Client: The target is a DUF4097 domain-containing protein from Eggerthellaceae.

Target sequence: MRRCTAVCAAASLERFVLEAASGEYGIDGADAILCEKMELDVASGSVSVSQMSVIDLELSLASGNVAYEGSVAKTLRIDQASGEFRLGQCSPAPETIAGSLASGHIILELPADTALKANVNKTSGNFTNDFAESAGDSSQPCDLSFDIISGNLEVLGVE

Starting minibinder sequence: MKIEIKIKFKRRNKKYGDLEFTFEIKDNDKEKEIDIILDDDDDGYKVEVELEDDKGNKLKLIITITKLDDGEIPVFITIIKLN

A model of the two together, with the target as the first chain:
């Protein structure tokens, strides 16, 4: 089964950068705004993103909470020192998920038909992966590479 | 496509209790900086900016800053595709 990507669609927004030292931020892309690159740099506080379709998403999270509900077509990169990050409503799964987790909690909700190839180096903490039980071929390849010093990485199949 | 949005939140310890928010917006290599200052009497602030790249793609950026009774000041950013 062939993976369909939206990379050939023209992006409405080339780059969106949020630098949040603290506070509460809500970002809403009405009717699924297409964005080439989004960068979220969060020292503390809370960031909620909805209805965005990005090609590349970079998250640097020192502390606080970030929730991203939307698509990430190609690359999701997460550098997390602490706090909570959740990816939801992401269909299809990103082609590549990479990052590091020093502490805290990451939850990645990916489509259940994702063909996940996970390479996780763990010093401490937990890695939970629903896709370890997948059988046979899938139409949605996703390469995941993470370094976990401590904390919990959960990859959940949804739908 | 040349529309870039960069948002920096900076909380300042001002003598007068004011809070300052700085928004930097690039539109076709033109930089715009929007500074919003909320004093004690303000309930919030709303700004709307229309952006267009060199290919005719148009976006509307709506930034809403609301002072809540508990002292929190959420910032909502809505991006709307116009064409």
């Amino acid at each position: 089964m062939r993976r369909c990507t939206a990379v050939c669609a023209a992006a409405s927004l080339e780059r969106f950068v949020l630098e949040a030292a603290s506070g509460e931020y809500g970002i809403d892309g009405a009717d699924a705004i297409l964005c080439e690159k989004m960068e979220l740099d969060v020292a503390s506080g809370s960031v909620s993103v909805s209805q965005m379709s990005v090609i590349d998403l970079e998250l640097s999270l020192a502390s606080g909470n970030v929730a991203y509900e939307g698509s990430v077509a190609k690359t999701l990169r997460i550098d997390q020192a602490s706090g909570e990050f959740r990816l939801g409503q992401c269909s299809p799964a990103p082609e590549t998920i990479a990052g590091s987790l020093a502490s805290g909690h990451i939850i990645l909700e990916l489509p259940a038909d994702t063909a996940l190839k996970a390479n996780v180096n763990k010093t401490s903490g937990n890695f939970t992966n629903d896709f370890a039980e997948s059988a046979g071929d899938s139409s949605q390849p996703c390469d995941l590479s993470f370094d976990i010093i401590s904390g919990n990485l959960e990859v959940l199949g949804v739908e | 496509m040349k529309i870039e949005i960069k948002i920096k939140f900076k909380r300042r310890n001002k003598k007068y209790g004011d809070l300052e928010f700085t928004f930097e917006i690039k539109d076709n290599d033109k930089e715009k900086e929007i500074d919003i200052i909320l004093d004690d009497d303000d309930d919030g602030y709303k700004v709307e900016v229309e952006l267009e790249d060199d290919k005719g793609n148009k976006l509307k950026l709506i930034i809403t800053i609301t002072k809540l009774d508990d002292g929190e000041i959420p910032v909502f950013i809505t991006i709307i595709k116009l064409n």

Consultant: Every structure and binding effect here is computed, not measured.

Client: The first trial is I5D/I7Y/K81Y. In binder strand 1, Ile5 rests on target Leu13 and Phe16, and Ile7 on target Phe16 and Leu18. Lys81, in strand 6, grazes target Ile33. Do these substitutions improve predicted binding?

Consultant: No, they make it far worse, and the binder cannot be placed reliably. Burying aspartate among hydrophobic residues is a plausible cause, though the three effects cannot be separated.

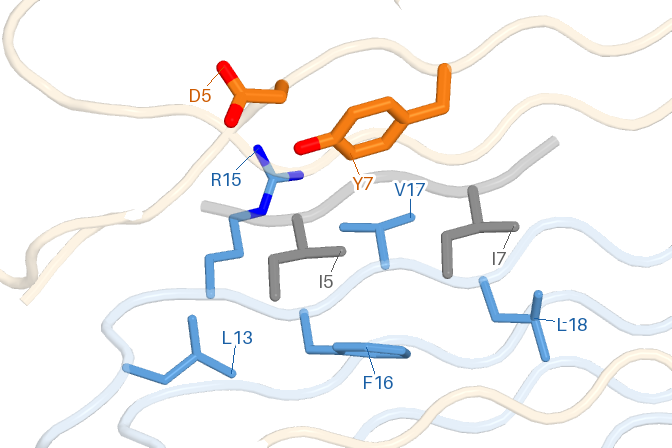
I5D and I7Y overlaid on the earlier pose near target Leu13, Phe16 and Leu18, with old side chains gray, new ones orange and target residues blue. In every panel, a dashed line is a polar contact in that particular model; only those that persist from model to model count as bonds in the text.

Client: Does K81R, at that position bordering target Ile33, reduce predicted binding?

Consultant: No, it holds. Arg81 only brushes target Ala10, Asp31 and Ile33, so either positive side chain seems tolerated. The starting design remains the running best.

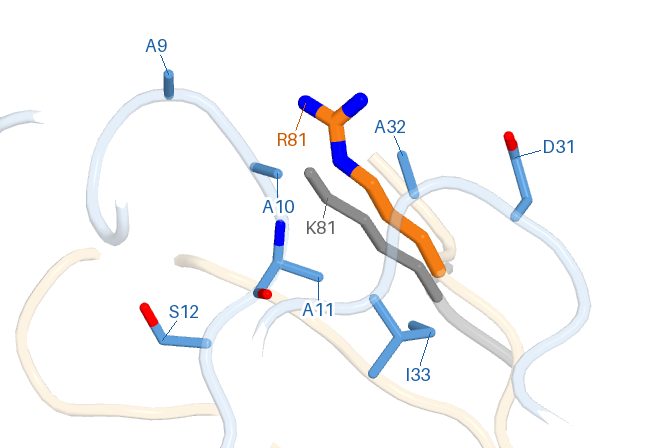
K81R beside target Ala10, Asp31 and Ile33.

Client: Binder Phe23, in strand 2, has no consistent target contact. Is F23L predicted to strengthen or weaken binding?

Consultant: To strengthen it greatly, making this the running best. Leu23 also lacks a lasting contact, so contacts don't explain the gain. Perhaps leucine fits the binder's own fold better.

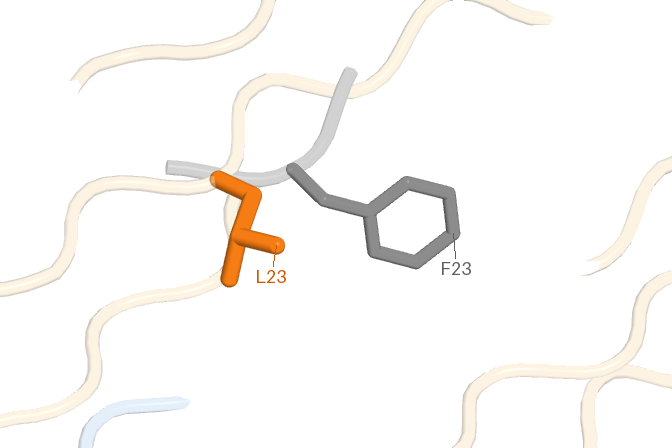
F23L, with no target residue nearby.

Client: In binder strand 6, Ile77 lies against target Phe16 and Ile27, and its backbone pairs with target Gly26 and Asp28. Does I77N improve predicted binding?

Consultant: No, it makes it far worse, leaving no trustworthy placement for the binder. Asparagine could make the same backbone hydrogen bonds, so the likely problem is its polar amide, which covers a hydrophobic patch poorly. Ile77 stays.

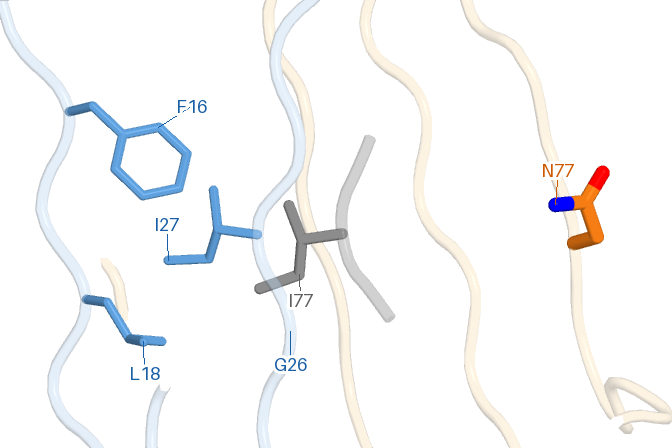
I77N overlaid on the earlier pose near target Phe16, Leu18 and Ile27.

Client: Does L38F, away from the interface in binder strand 3, reduce predicted binding?

Consultant: No, it holds, though the substitution isn't kept. Phe38 doesn't engage the target either, which may be why the extra bulk matters little.

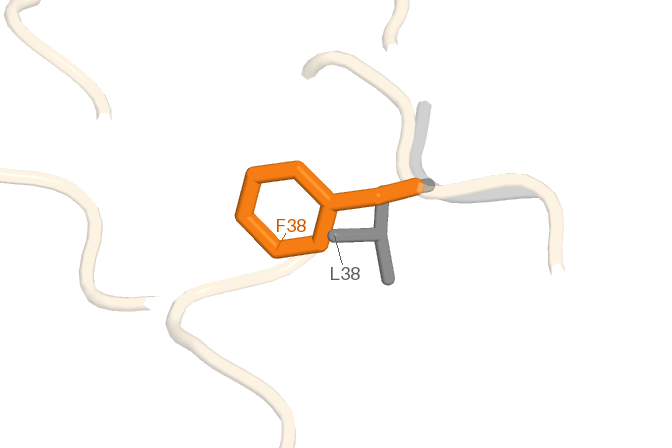
L38F, with no target residue in range.

Client: Binder Ile73, in strand 6, only skims target Glu24. Is the I73E variant predicted to strengthen or weaken binding?

Consultant: It is predicted to weaken it severely, and it is dropped. The modelled complex is too uncertain to read contacts from. Glutamate would put a negative charge near Glu24, so repulsion may contribute, as may the loss of a branched side chain that suits a strand.

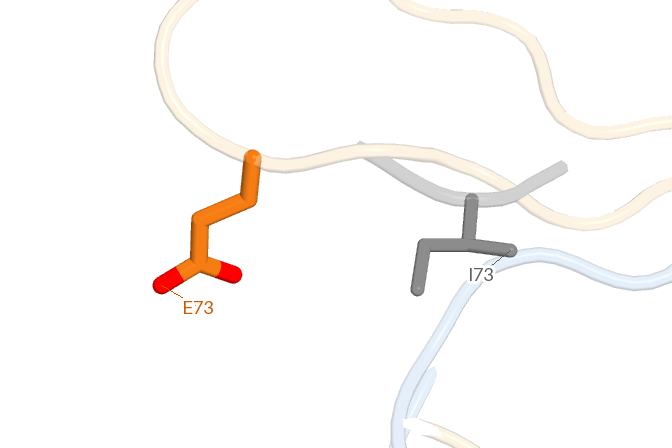
I73E overlaid on the earlier pose, with no target residue close enough to draw.

Client: Binder Ile7 covers target Phe16 and Leu18 while its backbone pairs with target Val17 and Glu19. Does I7K improve predicted binding?

Consultant: No, it makes it far worse, so Ile7 stays. Lys7 lies against target Tyr25 instead, and the binder moves: its Met1 forms backbone bonds with target Ser12, Glu14 and Arg15, while Ile3 loses its bond to Glu14. The strand probably slips because burying a charge on that hydrophobic patch is costly.

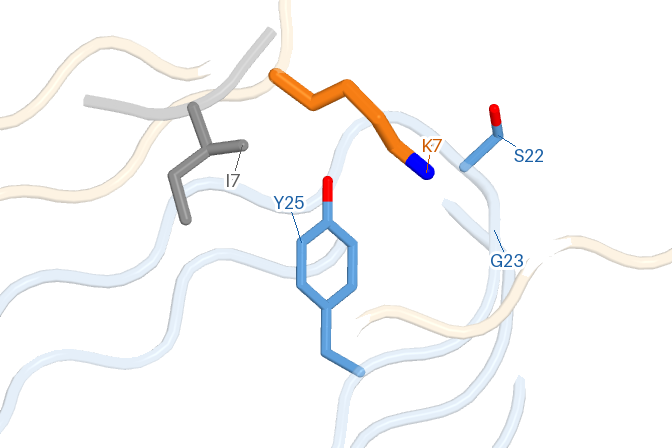
I7K near target Ser22, Gly23 and Tyr25, with the old binder overlaid on the new pose.

Client: Next is K6W/I7T/E72Y/I80F. Binder Lys6 touches target Val17 and forms a salt bridge with Glu19, and Ile7 sits on target Phe16 and Leu18. Binder Glu72 is near the like-charged target Glu24, and Ile80 grazes target Ala30 and Ile33. Does this set reduce predicted binding?

Consultant: Yes, sharply, and none of it is kept. Trp6 contacts and hydrogen-bonds to target Glu19, and Thr7 does the same with target Tyr25. Tyr72 brushes target Glu24, and Phe80 rests on target Ala30. However, position 7 leaves its patch again, and binder Phe9 loses target Leu18. The lost hydrophobic packing may outweigh the new bonds, but no single substitution can be blamed.

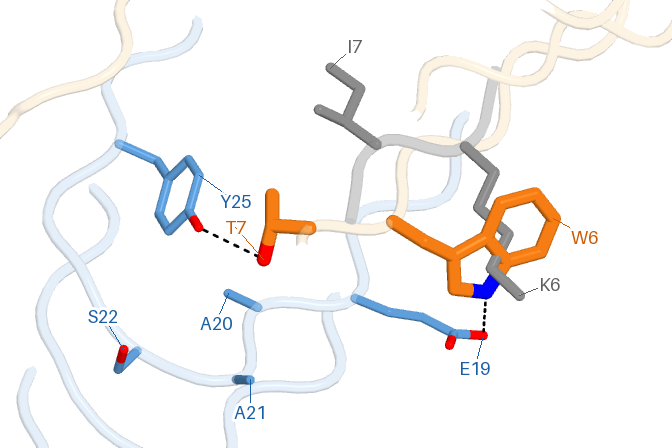
I7T and K6W near target Glu19 and Tyr25, with the old binder overlaid on the new pose.

Client: Binder Lys10, in strand 1, just reaches target Ala21. Is K10M predicted to strengthen or weaken binding?

Consultant: Neither; predicted binding stays about the same, and the running best is unchanged. Met10 makes the same faint contact, while binder Lys81 loses its packing against target Ala10. Position 10 seems too peripheral for this swap to matter much.

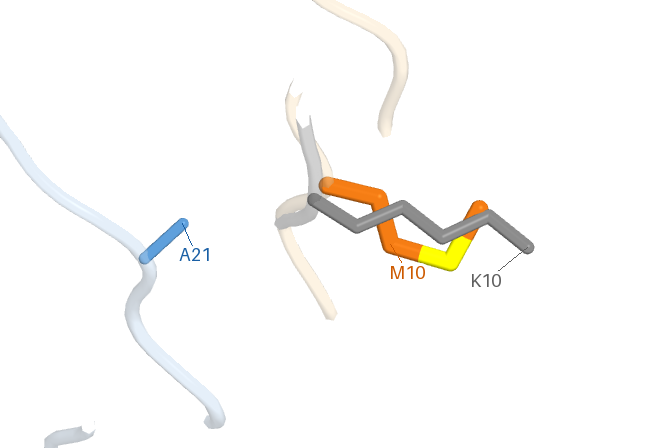
K10M beside target Ala21.

Client: Now I3W/F9H/T78Y/I79N. In binder strand 1, Ile3 rests on target Leu13, and Phe9 on target Leu18 and Tyr25. In strand 6, Thr78 skims target Asp28, and Ile79 covers target Phe16 and Ile33. Do these improve predicted binding?

Consultant: No, they make it worse and are discarded. Trp3 loses Leu13, and His9 loses Leu18 but hydrogen-bonds to target Ser22 and Tyr25. Strand 6 slides, so Tyr78 takes over binder Val75's contacts with target Glu24 and Tyr25, and Asn79 merely grazes target Gly26. Losing hydrophobic anchors may let the strands pair differently, though the four effects are entangled.

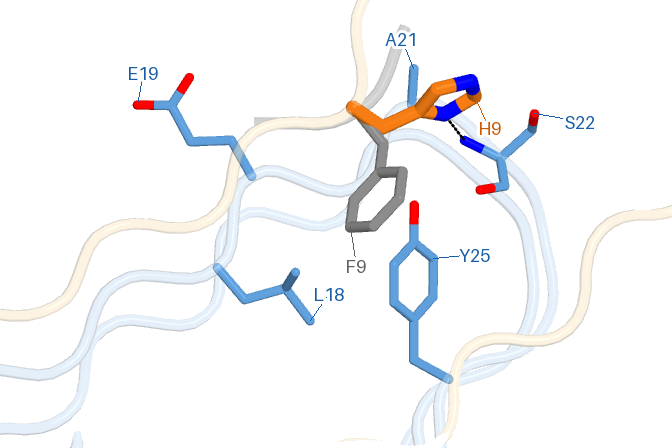
F9H among target Leu18, Ala21, Ser22 and Tyr25.

Client: In D43K/Y45I/I80K/K81R, binder Asp43, in a loop, and Tyr45, in strand 4, have no regular target contact. Ile80 grazes target Ala30 and Ile33, and Lys81 leans on target Ala10. Does the combination reduce predicted binding?

Consultant: No, it increases it, and all four join F23L in the running best. Lys43 and Ile45 stay off the interface, Lys80 keeps the same light contacts, and Arg81 brushes target Ala10 and Ile33. Those contacts don't account for the gain. Added positive charge might suit this acidic target, but K81R alone is neutral in the starting design, and the others are not isolated.

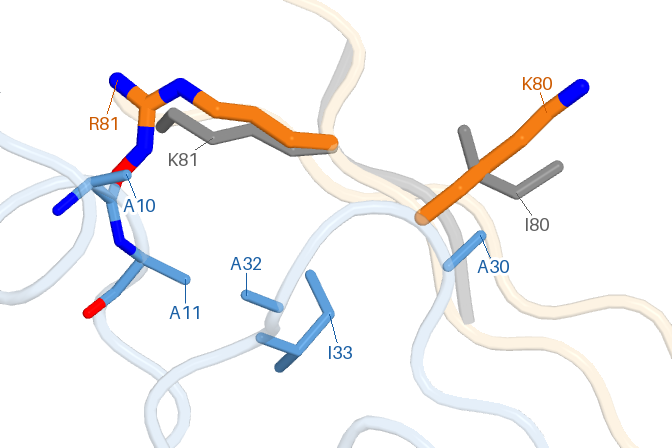
K81R and I80K near target Ala10, Ala30 and Ile33.

Client: Binder Phe9 lies on target Leu18 and Tyr25, while Glu72 and Pro74 in strand 6 lightly touch target Glu24. Is F9K/E72K/P74A predicted to strengthen or weaken binding?

Consultant: It is predicted to weaken it greatly, so the running best stands. Neither new lysine holds a target contact, Ala74 still skims Glu24, and the binder shifts, breaking the backbone bond from its Ile3 to target Glu14. Losing the Phe9 ring is a plausible cause, although it comes with two other substitutions.

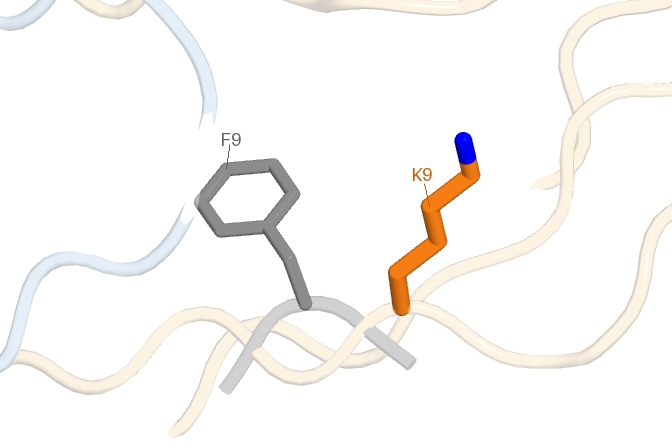
F9K with the old binder overlaid on the new pose and no target residue nearby.

Client: Binder Ile79 covers target Phe16 and Ile33, with backbone bonds to target Asp28 and Ala30. Does I79R improve predicted binding?

Consultant: No, it makes it far worse, and Ile79 stays. Arg79 settles against target Ala32, and the binder moves, with Val75 and Ile77 losing backbone bonds to target Glu24 and Gly26, respectively. Like asparagine earlier, arginine seems too polar for this hydrophobic site.

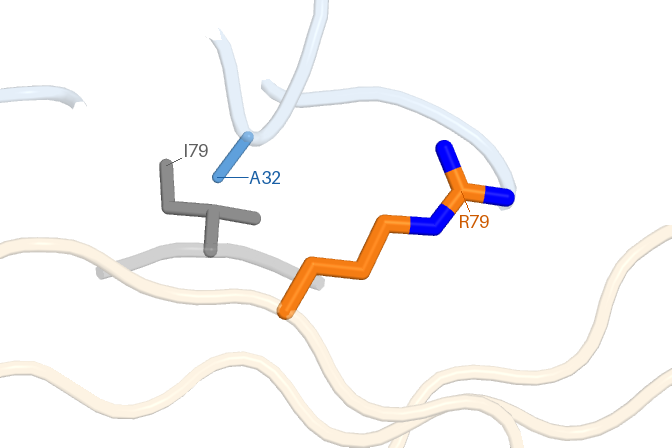
I79R beside target Ala32, with the old binder overlaid on the new pose.

Client: Binder Asp35, in strand 3, makes no lasting contact with the target. Does D35K reduce predicted binding?

Consultant: No, it holds, and the substitution isn't carried forward. Lys35 is also off the interface. That suggests making the binder more positive is not enough by itself.

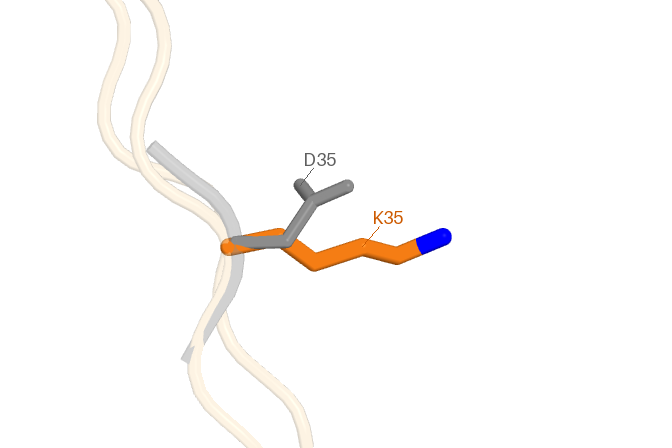
D35K, with no target residue close by.

Client: Is F9M, replacing the binder ring that rests on target Leu18 and Tyr25, predicted to strengthen or weaken binding?

Consultant: It is predicted to weaken it by a wide margin, so Phe9 stays. Met9 keeps the backbone bond to target Glu19 and still meets Tyr25, but it loses Leu18 and the binder shifts. Histidine and lysine lose Leu18 too. Since methionine is hydrophobic, the site probably also needs the breadth and rigidity of phenylalanine.

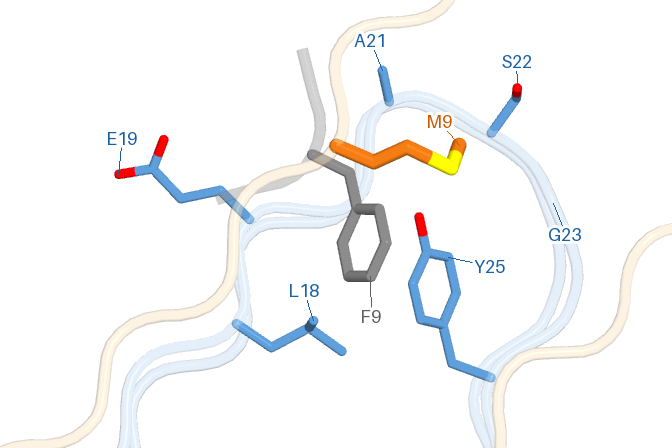
F9M near target Leu18, Glu19 and Tyr25.

Client: Next is K2G/N13D/P74V. Binder Lys2, in a loop, lies along target Glu14 and forms a salt bridge with target Glu36. Binder Asn13, also in a loop, is off the interface, and Pro74 grazes target Glu24. Do these improve predicted binding?

Consultant: Yes, and all three enter the running best. Gly2 gives up the salt bridge but hydrogen-bonds to Glu14 through its backbone. Asp13 has no regular target contact, and Val74 still only brushes Glu24, but neighbouring binder Ile73 gains a backbone bond to that residue. Valine suits a strand better than proline, which may extend the pairing, though the credit belongs to the set.

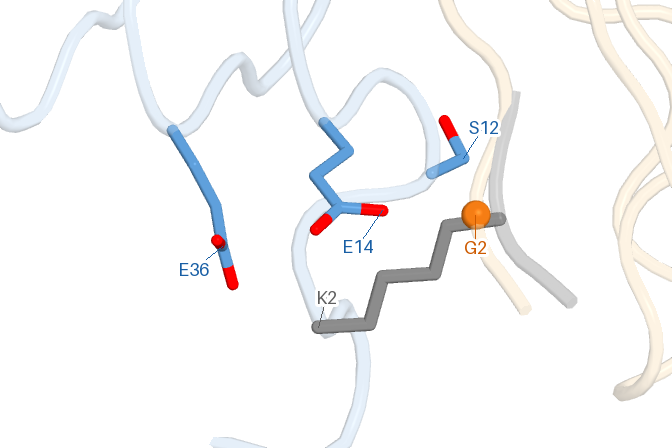
K2G near target Ser12, Glu14 and Glu36.

Client: Consider E4A/K6E/L59F/I73L. Binder Glu4 rests on target Arg15 near the like-charged Glu14, and Lys6 touches target Val17 and bridges to Glu19. Binder Leu59, in strand 5, covers target Ser12 and Leu13, and Ile73 has that backbone bond to target Glu24. Does this set reduce predicted binding?

Consultant: Yes, greatly, and it is not kept. Ala4 hardly reaches Arg15, while Glu6 keeps Val17 but bridges to Arg15 instead of Glu19. Phe59 moves to target Ile33, and Leu73 retains the backbone bond. Losing the Glu19 bridge or the cover on Leu13 could be responsible, but the effects cannot be told apart.

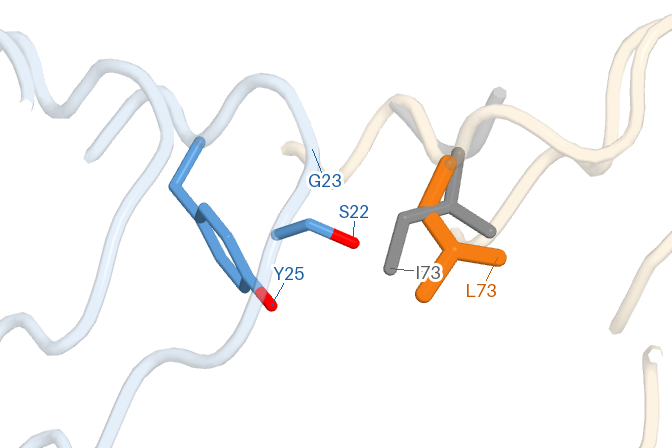
I73L near target Ser22, Gly23 and Tyr25.

Client: Which design is best overall?

Consultant: The one carrying K2G/N13D/F23L/D43K/Y45I/P74V/I80K/K81R. It is predicted to bind far better than the start, and its interface is modelled with confidence.

Final sequence: MGIEIKIKFKRRDKKYGDLEFTLEIKDNDKEKEIDIILDDDDKGIKVEVELEDDKGNKLKLIITITKLDDGEIVVFITIKRLN

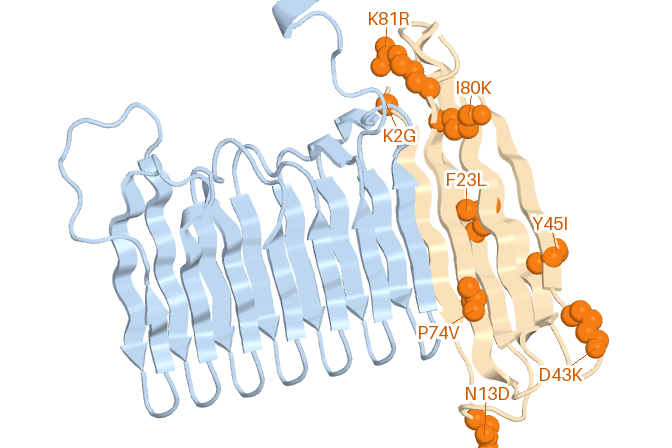
The whole final complex, with the target pale blue, the binder pale orange and side chains that differ from the start as orange spheres.

Client: What does this target want from a binder?

Consultant: The predictions favor two binder strands pairing with the target's backbone, strand 1 along target Glu14 to Glu19 and strand 6 along target Glu24 to Ala30. Hydrophobic side chains appear to hold that pairing in place. Binder Ile3, Ile5 and Ile7 cover target Leu13, Phe16 and Leu18, and the Phe9 ring spans target Leu18 and Tyr25. Binder Val75, Ile77 and Ile79 cover target Tyr25, Phe16, Ile27 and Ile33. The best design also keeps Lys6 bridged to target Glu19 and Leu59 on target Leu13, though neither is tested alone.

The predictions disfavor charged or polar side chains at binder positions 7, 77 and 79, and probably 5, as well as glutamate at 73 and even methionine in place of Phe9. The predicted gains come from the edges of the interface and from positions away from it, so the favored approach is to keep the hydrophobic anchors and vary what surrounds them.